# Mutating an antibody Fv against a DUF2642 domain-containing protein

The starting design is an antibody Fv modelled against a DUF2642 domain-containing protein from Acidobacteriota. Every structure and outcome here is computed, and none comes from a binding experiment.

Target sequence: MEVTRALAALQPLYGKGNIEIVTQGGHRVRGIVRSMKTTQALTTPSVKVERADGEIVKIPFSSITEIINHNPPA

Starting design: VH: QITLKESGPTLVKPTQTLTLTCTFSGFSLSTVGVFISWIRQPPGKALEWLALITMSGGTDNNPSLKSRLTVTKDTSKNQVVLTMTNMDPVDTATYYCARMQFLIYDEYWGQGTLVTVSS VL: DIQMTQSPSSLSTSVGDRVTITCRASQGINYFLAWYQQKPGKAPKLLIYEASNLYSGVASRFSGSGSGTDFTFTISSLQPEDVATYFCQQDRSTNWTFGQGTKLEIK

Predicted structure:
Amino acid sequence: MEVTRALAALQPLYGKGNIEIVTQGGHRVRGIVRSMKTTQALTTPSVKVERADGEIVKIPFSSITEIINHNPPA
Amino acid sequence: QITLKESGPTLVKPTQTLTLTCTFSGFSLSTVGVFISWIRQPPGKALEWLALITMSGGTDNNPSLKSRLTVTKDTSKNQVVLTMTNMDPVDTATYYCARMQFLIYDEYWGQGTLVTVSS
Amino acid sequence: DIQMTQSPSSLSTSVGDRVTITCRASQGINYFLAWYQQKPGKAPKLLIYEASNLYSGVASRFSGSGSGTDFTFTISSLQPEDVATYFCQQDRSTNWTFGQGTKLEIK
């Protein structure tokens, strides 16, 4: 997913749980959207998702194919 | 050179609405991943995050102040405006605007403006 | 809200001394914690992000450690220009919260 498109989709979801990120090859990560920030020394635009077990998974924007919000409509 | 400056009234009476303008230069709010945050600091106390506004015009407000805060932007003027209703003496603080990023840790702060709320 | 509690509230020490400041979060924040320096009449300056990473242009005498709820900020050898208030901030949630600060002075 392109950086501008990924930012537009992910910014409203910052801090929300029950978000699922689908990657190339059909892999899925479900959890809380925690951060899109990376270290200043080397950056690959990515989202950090906290899984239910507390593990932080870093997903490059370029690998994202779908973002699913499993929460009820507001 | 990236700069931000807060402007607006320095004295406000209780119940009045505060309007503060953040004027910035050296970047555009249309820059990918950039947002403007409003933060305040009561004298001698901790900083408190108020709100942010993104390049798409999306906003997020501190939930404890949500109904009192409105943030808008004018990209052509390089300005972001904070409006805070029903001011009270406890809202006396230095108000800052800051350029921040969703993608990296990169921060630029204004000098701040002291707003005093007194009857 | 995630409350951030700093210790001590003030500290007076000598040039060259090692300074240690602690920050405790009311709930787990993983490593999503930053340390700031603020001098009187000035905006805050970011020193440390994600608990232990040095921000660009910050002197190597500053460091941070910790995860979960307990965090430590260290100045290895205090310099005269380090007189300031230091505070932590959590950014695990969108509602950022800050410690009340530690005022650092030189004897």
């Amino acid at each position: 997913m392109e950086v501008t498109r990924a930012l537009a989709a992910l910014q409203p979801l910052y801090g929300k749980g029950n978000i699922e990120i689908v990657t190339q090859g059909g892999h899925r990560v479900r959890g809380i959207v925690r951060s899109m920030k990376t270290t200043q020394a080397l950056t690959t635009p990515s989202v950090k998702v906290e899984r239910a077990d507390g593990e932080i998974v870093k997903i490059p924007f370029s690998s994202i194919t779908e973002i699913i919000n499993h929460n009820p409509p507001a | 050179q990236i700069t931000l400056k807060e402007s607006g009234p320095t004295l406000v009476k209780p119940t009045q609405t505060l309007t503060l303008t953040c004027t910035f230069s050296g970047f555009s709010l249309s820059t990918v991943g950039v947002f403007i945050s409003w933060i305040r600091q009561p004298p001698g106390k901790a900083l408190e995050w108020l709100a942010l506004i993104t390049m798409s015009g999306g906003t997020d407000n501190n939930p404890s102040l949500k109904s009192r805060l409105t943030v808008t932007k004018d990209t052509s003027k390089n300005q972001v405006v904070l409006t805070m209703t029903n001011m009270d003496p406890v809202d006396t603080a230095t108000y800052y605007c800051a350029r921040m990023q969703f993608l990296i840790y990169d921060e630029y702060w204004g000098q701040g403006t002291l707003v005093t709320v007194s009857s | 809200d995630i409350q951030m509690t700093q210790s001590p509230s003030s500290l007076s020490t000598s040039v060259g001394d090692r300074v240690t400041i602690t920050c405790r979060a009311s709930q787990g924040i993983n490593y999503f914690l930053a340390w700031y320096q603020q001098k009187p009449g000035k905006a805050p300056k970011l020193l440390i992000y994600e608990a232990s990473n040095l921000y660009s242009g910050v002197a190597s005498r500053f460091s941070g450690s910790g995860s979960g709820t307990d965090f430590t900020f260290t100045i290895s050898s205090l310099q005269p220009e380090d007189v300031a208030t230091y505070f932590c901030q959590q950014d695990r949630s969108t509602n950022w919260t800050f410690g009340q600060g530690t005022k650092l002075e030189i004897k």

Numbering runs sequentially along each chain, and antibody residues are labelled heavy or light.

CDR-H3 lies along a target loop, where heavy Phe102 and Leu103 form main-chain hydrogen bonds with Lys37 and Thr38. Heavy Leu103 also reaches the target's helical residues Leu7 and Phe61. Light Asn30 and Phe32 rest against target Ile56, light Glu50 pairs with target Lys48, and CDR-L3 meets target Tyr14, Arg34 and Glu50.

Each design is built on and compared with the reference, the best design so far.

## Design 1: heavy M55W

With heavy M55W, the modelled interaction gets much stronger. The CDR-H2 methionine has no lasting contact, whereas tryptophan lies against target Leu7 and Gln11, and heavy Val32 now meets target Thr4. The broad, rigid ring probably covers helical surface that the flexible methionine leaves exposed. Although light Arg92 loses its hydrogen bond and salt bridge, this design becomes the reference.

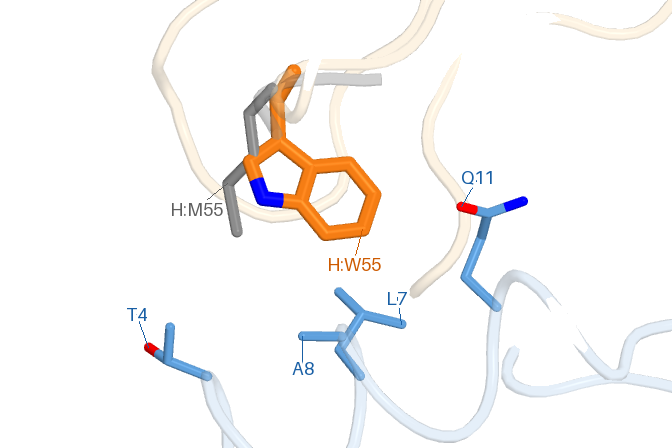
Heavy M55W, with the old side chain in gray, the new one in orange, and target Thr4, Leu7, Ala8 and Gln11 in blue. Dashes in these pictures mark polar contacts in a single prediction; the description keeps to bonds found in a majority of the models.

## Design 2: heavy F102M and light F32Y

Heavy F102M with light F32Y is predicted to bind far more weakly. In the reference, heavy Phe102 contacts target Gln11 and Met36, and light Phe32 contacts target Arg34 and Ile56. The mutant cannot be placed reliably, so the cost of removing one ring cannot be separated from that of adding a hydroxyl to the other. Neither is kept.

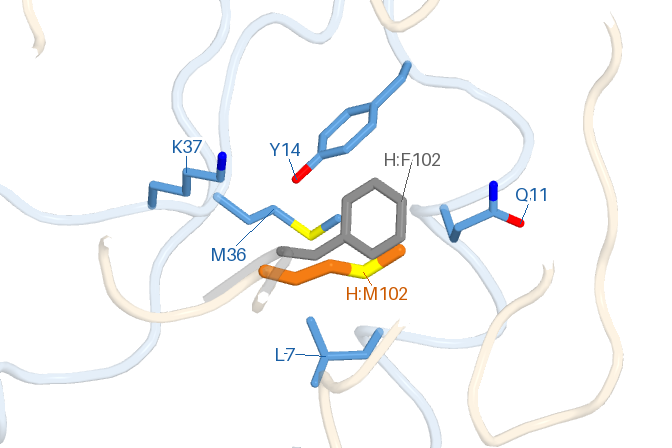
Heavy F102M beside target Gln11, Met36 and Lys37.

## Design 3: heavy F102S and light Y55S

Predicted affinity is much lower with heavy F102S and light Y55S. Small polar side chains replace the ring beside target Gln11 and Met36 and a CDR-L2 ring that only grazes target Gln40. Lost packing is a plausible cause, but no dependable binding geometry emerges to show it. The reference stands.

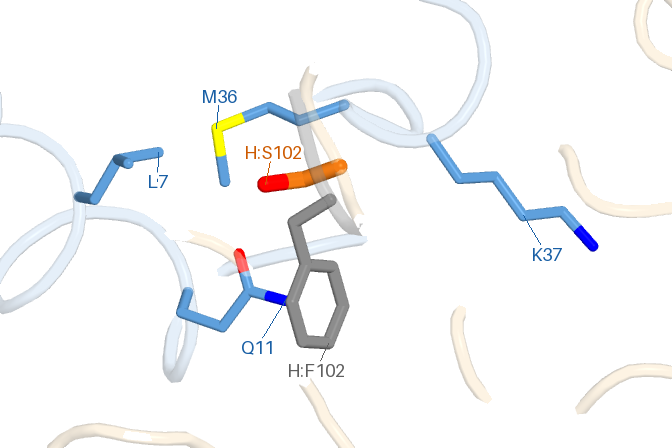
Heavy F102S with target Leu7, Gln11, Met36 and Lys37.

## Design 4: heavy Y105L

Heavy Y105L is predicted to be very harmful and is dropped. Leucine keeps the contact with target Lys37 but loses a backbone hydrogen bond to target Gln40. The flat tyrosine ring may support the lysine's long side chain, or the shape of CDR-H3, better than a branched residue does.

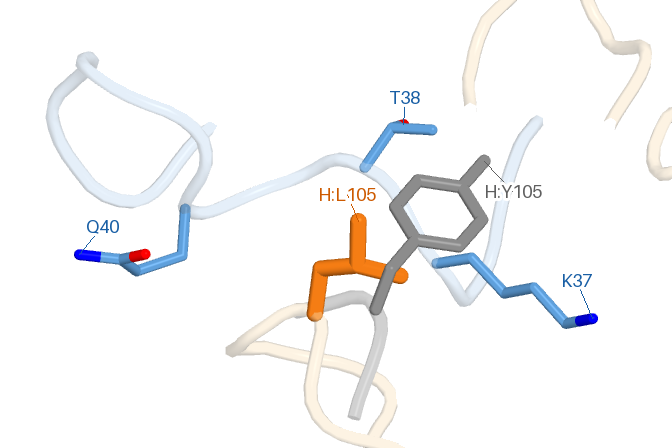
Heavy Y105L near target Lys37, Thr38 and Gln40.

## Design 5: light Y31E

Light Y31E makes the modelled interaction much weaker. This CDR-L1 position trades contact with target Ile56 for a salt bridge to target Lys48. Elsewhere, light Arg92 regains its salt bridge, while light Trp96 loses its packing against target Tyr14. Charge pairs, which must compete with water, apparently fail to repay the lost nonpolar contact. The tyrosine stays.

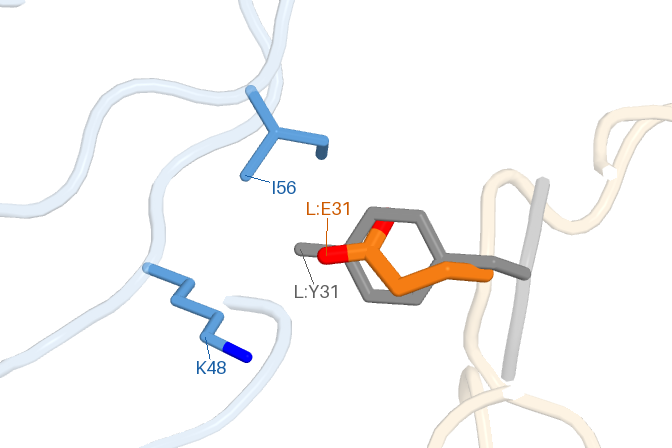
Light Y31E with target Lys48 and Ile56.

## Design 6: light N30F and E50S

Together, light N30F and E50S sharply lower predicted affinity. In the reference, light Asn30 hydrogen-bonds to the backbone of target Gly54, and light Glu50 forms the salt bridge with target Lys48. Neither replacement can reproduce its predecessor's bond, but the mutant's placement is uncertain and either could be responsible. Both are discarded.

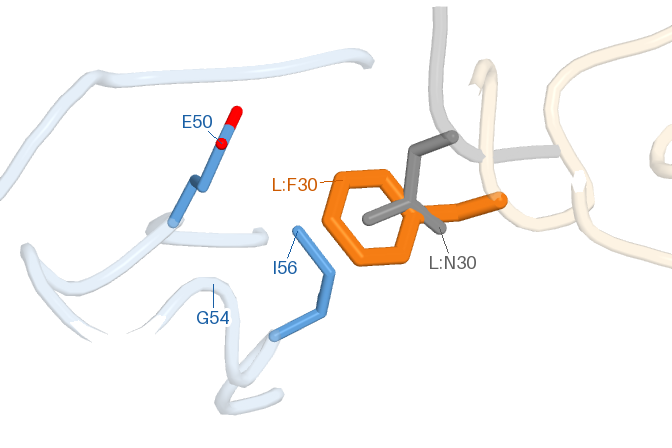
Light N30F beside target Glu50, Gly54 and Ile56.

## Design 7: heavy V32I and I104Q

The design with heavy V32I and I104Q is predicted to bind much more weakly and is set aside. Heavy Val32 sits against target Thr4 and Leu7, which the larger isoleucine only brushes. Heavy position 104 makes marginal contact before and after. The antibody shifts, and heavy Trp55 loses target Gln11, suggesting that one or both mutations disturb the fit against the helix.

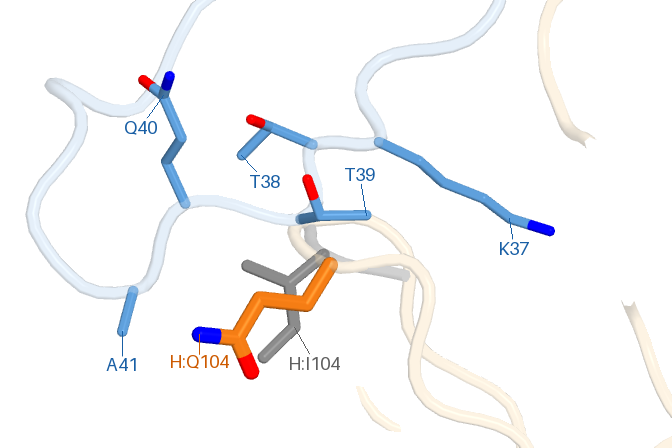
Heavy I104Q alongside the target stretch from Lys37 to Ala41.

## Design 8: light R92Y and T94V

Predicted affinity is higher with light R92Y and T94V. Light Arg92 holds a positive charge close to target Arg34. Tyrosine removes that likely repulsion, and it both lies against and hydrogen-bonds to target Arg34 and Glu50. Light Val94 keeps threonine's contact with target Tyr14, although light Trp96 loses its hold on that ring. The contacts point toward the tyrosine, but this design alone cannot divide the credit. Both mutations enter the reference.

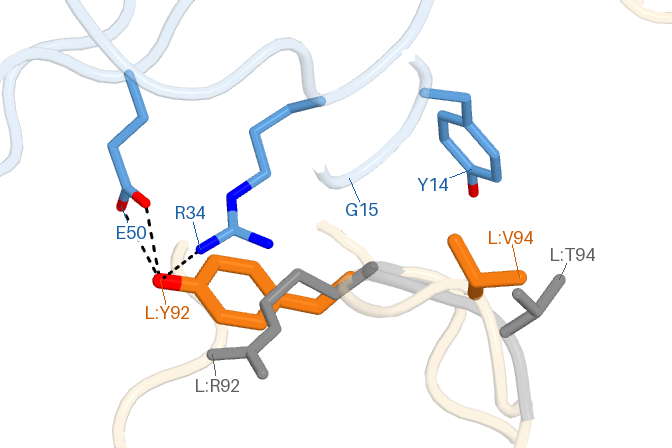
Light R92Y and T94V with target Tyr14, Arg34 and Glu50.

## Design 9: light S93E

The modelled interaction gets far weaker with light S93E, so the reference is unchanged. Serine skims target Tyr14 and Arg34, and glutamate skims only the arginine, without forming a salt bridge. Heavy Gln101 loses a backbone hydrogen bond to target Lys37, while light Asn30 gains a bond to target Glu50. These small changes do not explain so large a drop.

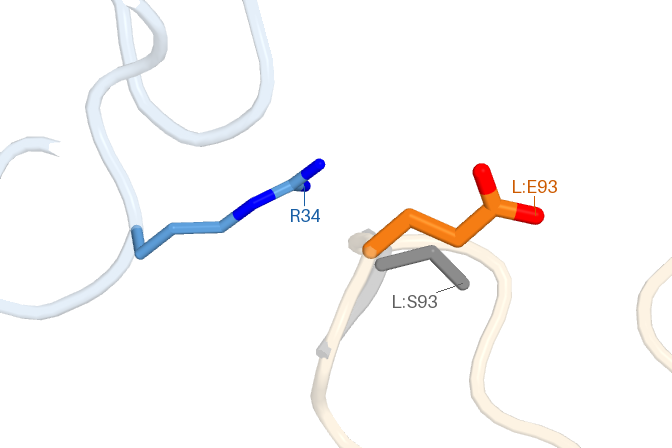
Light S93E next to target Arg34.

## Design 10: heavy L103W and I104D

Combining heavy L103W and I104D is predicted to be severely harmful. Tryptophan still touches target Leu7, but lacks leucine's contact with target Phe61 and its backbone hydrogen bonds with target Thr38. The aspartate, like the isoleucine before it, hardly engages the target. The bulky ring may pry the backbones apart, though the added charge could also contribute. Neither is carried forward.

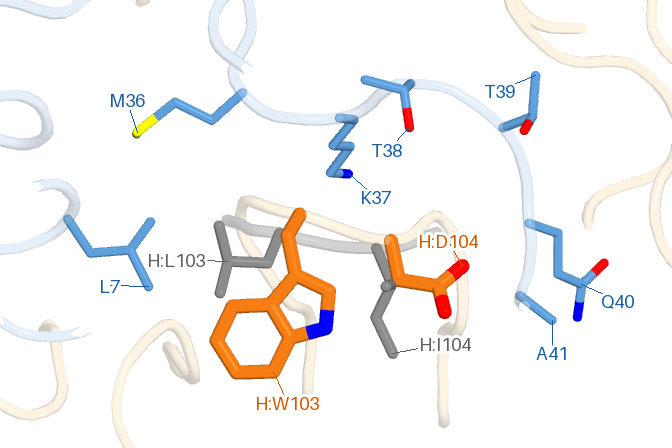
Heavy L103W and I104D with target Leu7, Lys37, Thr38 and Gln40.

## Design 11: light D91T and Y92F

Light D91T plus Y92F gives much lower predicted affinity, and the pair is dropped. Light Asp91 makes a backbone hydrogen bond to target Tyr14 in the reference, and phenylalanine lacks the hydroxyl that light Tyr92 offers target Arg34 and Glu50. Lost bonds or a reshaped CDR-L3 could be the cause, but the modelled complex is too uncertain to tell.

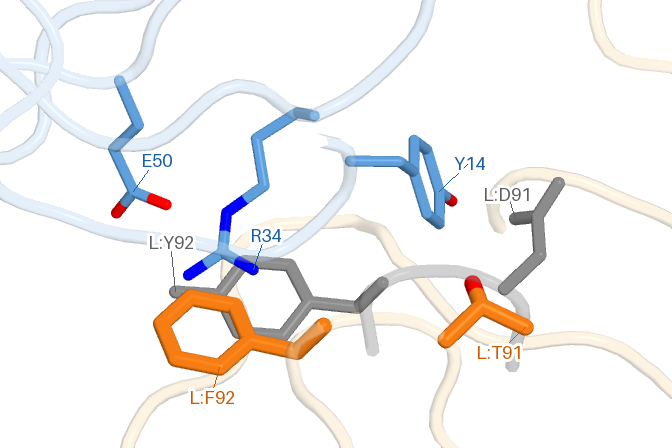
Light D91T and Y92F near target Tyr14, Arg34 and Glu50.

## Design 12: heavy L103I and Y105E

With heavy L103I and Y105E, the antibody is predicted to bind far more weakly. Isoleucine moves the branch point of the side chain facing target Leu7 and Phe61, and glutamate replaces the ring against target Lys37. Despite the opposite charge offered to that lysine, no convincing arrangement results. Shape may matter more than charge here, and the reference keeps both residues.

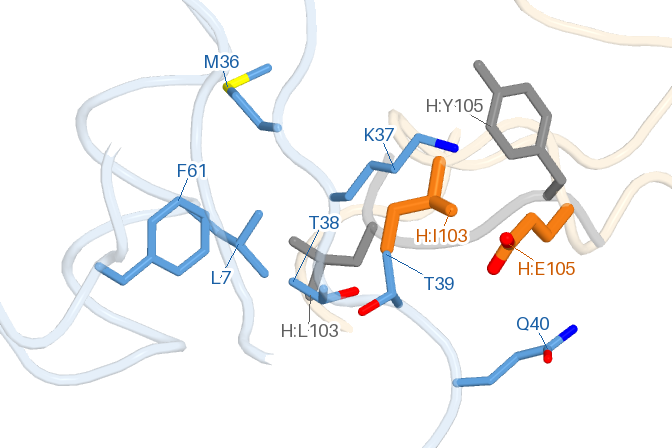
Heavy L103I and Y105E with target Leu7, Lys37, Thr38 and Phe61.

## Design 13: light Y92R

The reversal light Y92R greatly weakens the modelled interaction. Arginine keeps the backbone hydrogen bond and packing with target Arg34, but brings back the like charge and loses target Glu50. Heavy Trp55 also slips off target Gln11. Because light Val94 is unchanged, this design isolates the value of light Tyr92, which stays.

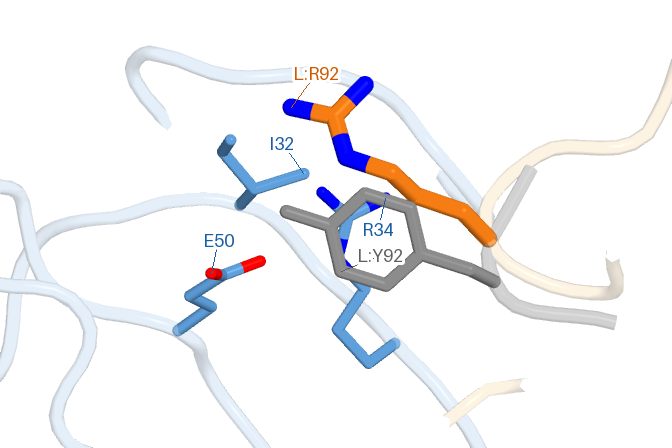
Light Y92R beside target Ile32, Arg34 and Glu50.

## Design 14: light S93E and V94L

Light S93E with V94L is predicted to bind more tightly and becomes the reference. Light Glu93 remains at the fringe of the interface. Light Leu94 keeps the contact with target Tyr14, and light Trp96 recovers its packing and hydrogen bond there. Heavy Val32 loses target Leu7, and heavy Gln101 loses its bond to target Lys37.

Only V94L separates this design from design 9, so leucine accounts for the turnaround, perhaps by settling CDR-L3 around target Tyr14. Whether the glutamate helps alongside it is untested.

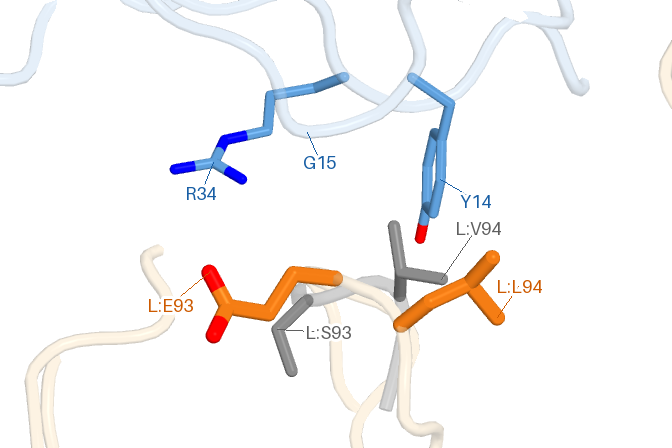
Light S93E and V94L with target Tyr14, Gly15 and Arg34.

## Design 15: heavy F102E and light Y31F

Heavy F102E with light Y31F is predicted to be harmless but brings no clear gain, so the reference stands. Heavy Glu102 keeps the main-chain bond with target Lys37 and contacts target Leu7 and Gln11. Light Phe31 retains target Ile56 and adds target Lys48. The mutations may offset each other, but a ring at heavy 102 appears dispensable here, which cautions against blaming that position alone for designs 2 and 3.

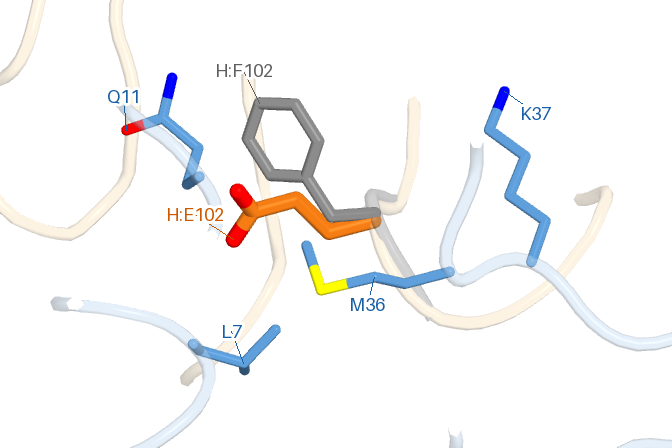
Heavy F102E among target Leu7, Gln11, Met36 and Lys37.

## Design 16: light N30S and Y31R

Predicted affinity falls steeply with light N30S and Y31R, and neither is kept. Both original residues lean on target Ile56, and the asparagine bonds to target Gly54. Serine may be too short for that bond, and arginine may repel target Lys48, but there is no trustworthy model of the complex to confirm either idea.

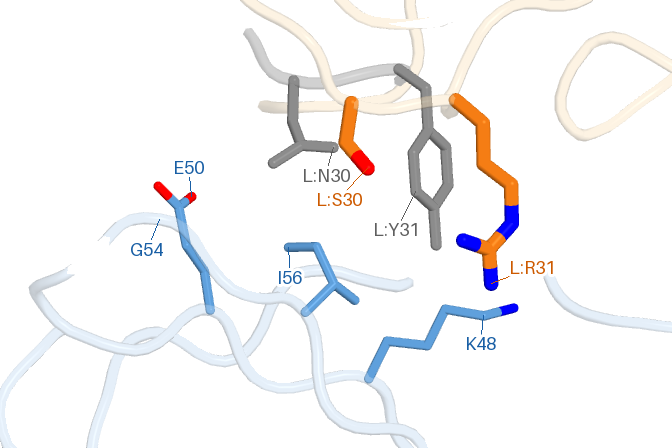
Light N30S and Y31R with target Lys48, Glu50, Gly54 and Ile56.

## The final design and what the target wants

Design 14 is the best overall, with far higher predicted affinity than the start and a confidently modelled interface. Its net mutations are heavy M55W and light R92Y, S93E and T94L.

Final design: VH: QITLKESGPTLVKPTQTLTLTCTFSGFSLSTVGVFISWIRQPPGKALEWLALITWSGGTDNNPSLKSRLTVTKDTSKNQVVLTMTNMDPVDTATYYCARMQFLIYDEYWGQGTLVTVSS VL: DIQMTQSPSSLSTSVGDRVTITCRASQGINYFLAWYQQKPGKAPKLLIYEASNLYSGVASRFSGSGSGTDFTFTISSLQPEDVATYFCQQDYELNWTFGQGTKLEIK

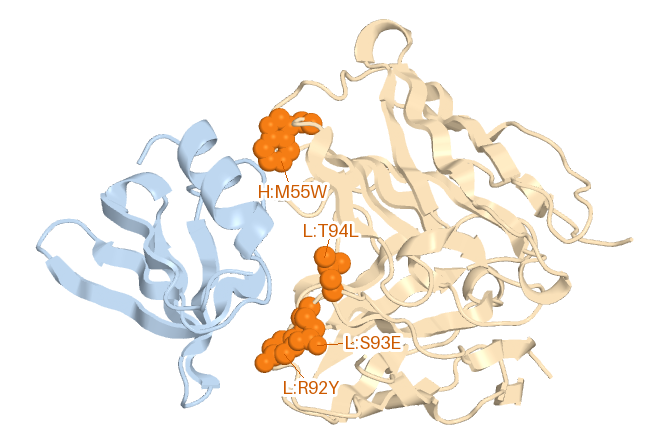
The final complex, with the target in pale blue, the antibody in pale orange and side chains that differ from the start as orange spheres.

On the heavy chain, the predictions favor a large aromatic at 55 against target Leu7 and Gln11, leucine at 103 reaching target Leu7 and Phe61, and tyrosine at 105 beside target Lys37. Every favored design keeps the main-chain pairing of heavy 102 and 103 with the target loop, though the side chain at heavy 102 may have some latitude.

On the light chain, they favor tyrosine at 92 bridging target Arg34 and Glu50, leucine at 94 against target Tyr14, and an aromatic at 31 over target Ile56. Light Asn30 and Glu50 look worth keeping for their polar bonds, although, as with heavy Leu103, the evidence comes only from paired mutations.

The predictions argue against a positive charge beside target Arg34, charged residues at light 31, extra bulk at heavy 103, and giving up the ring over target Ile56 to gain a salt bridge.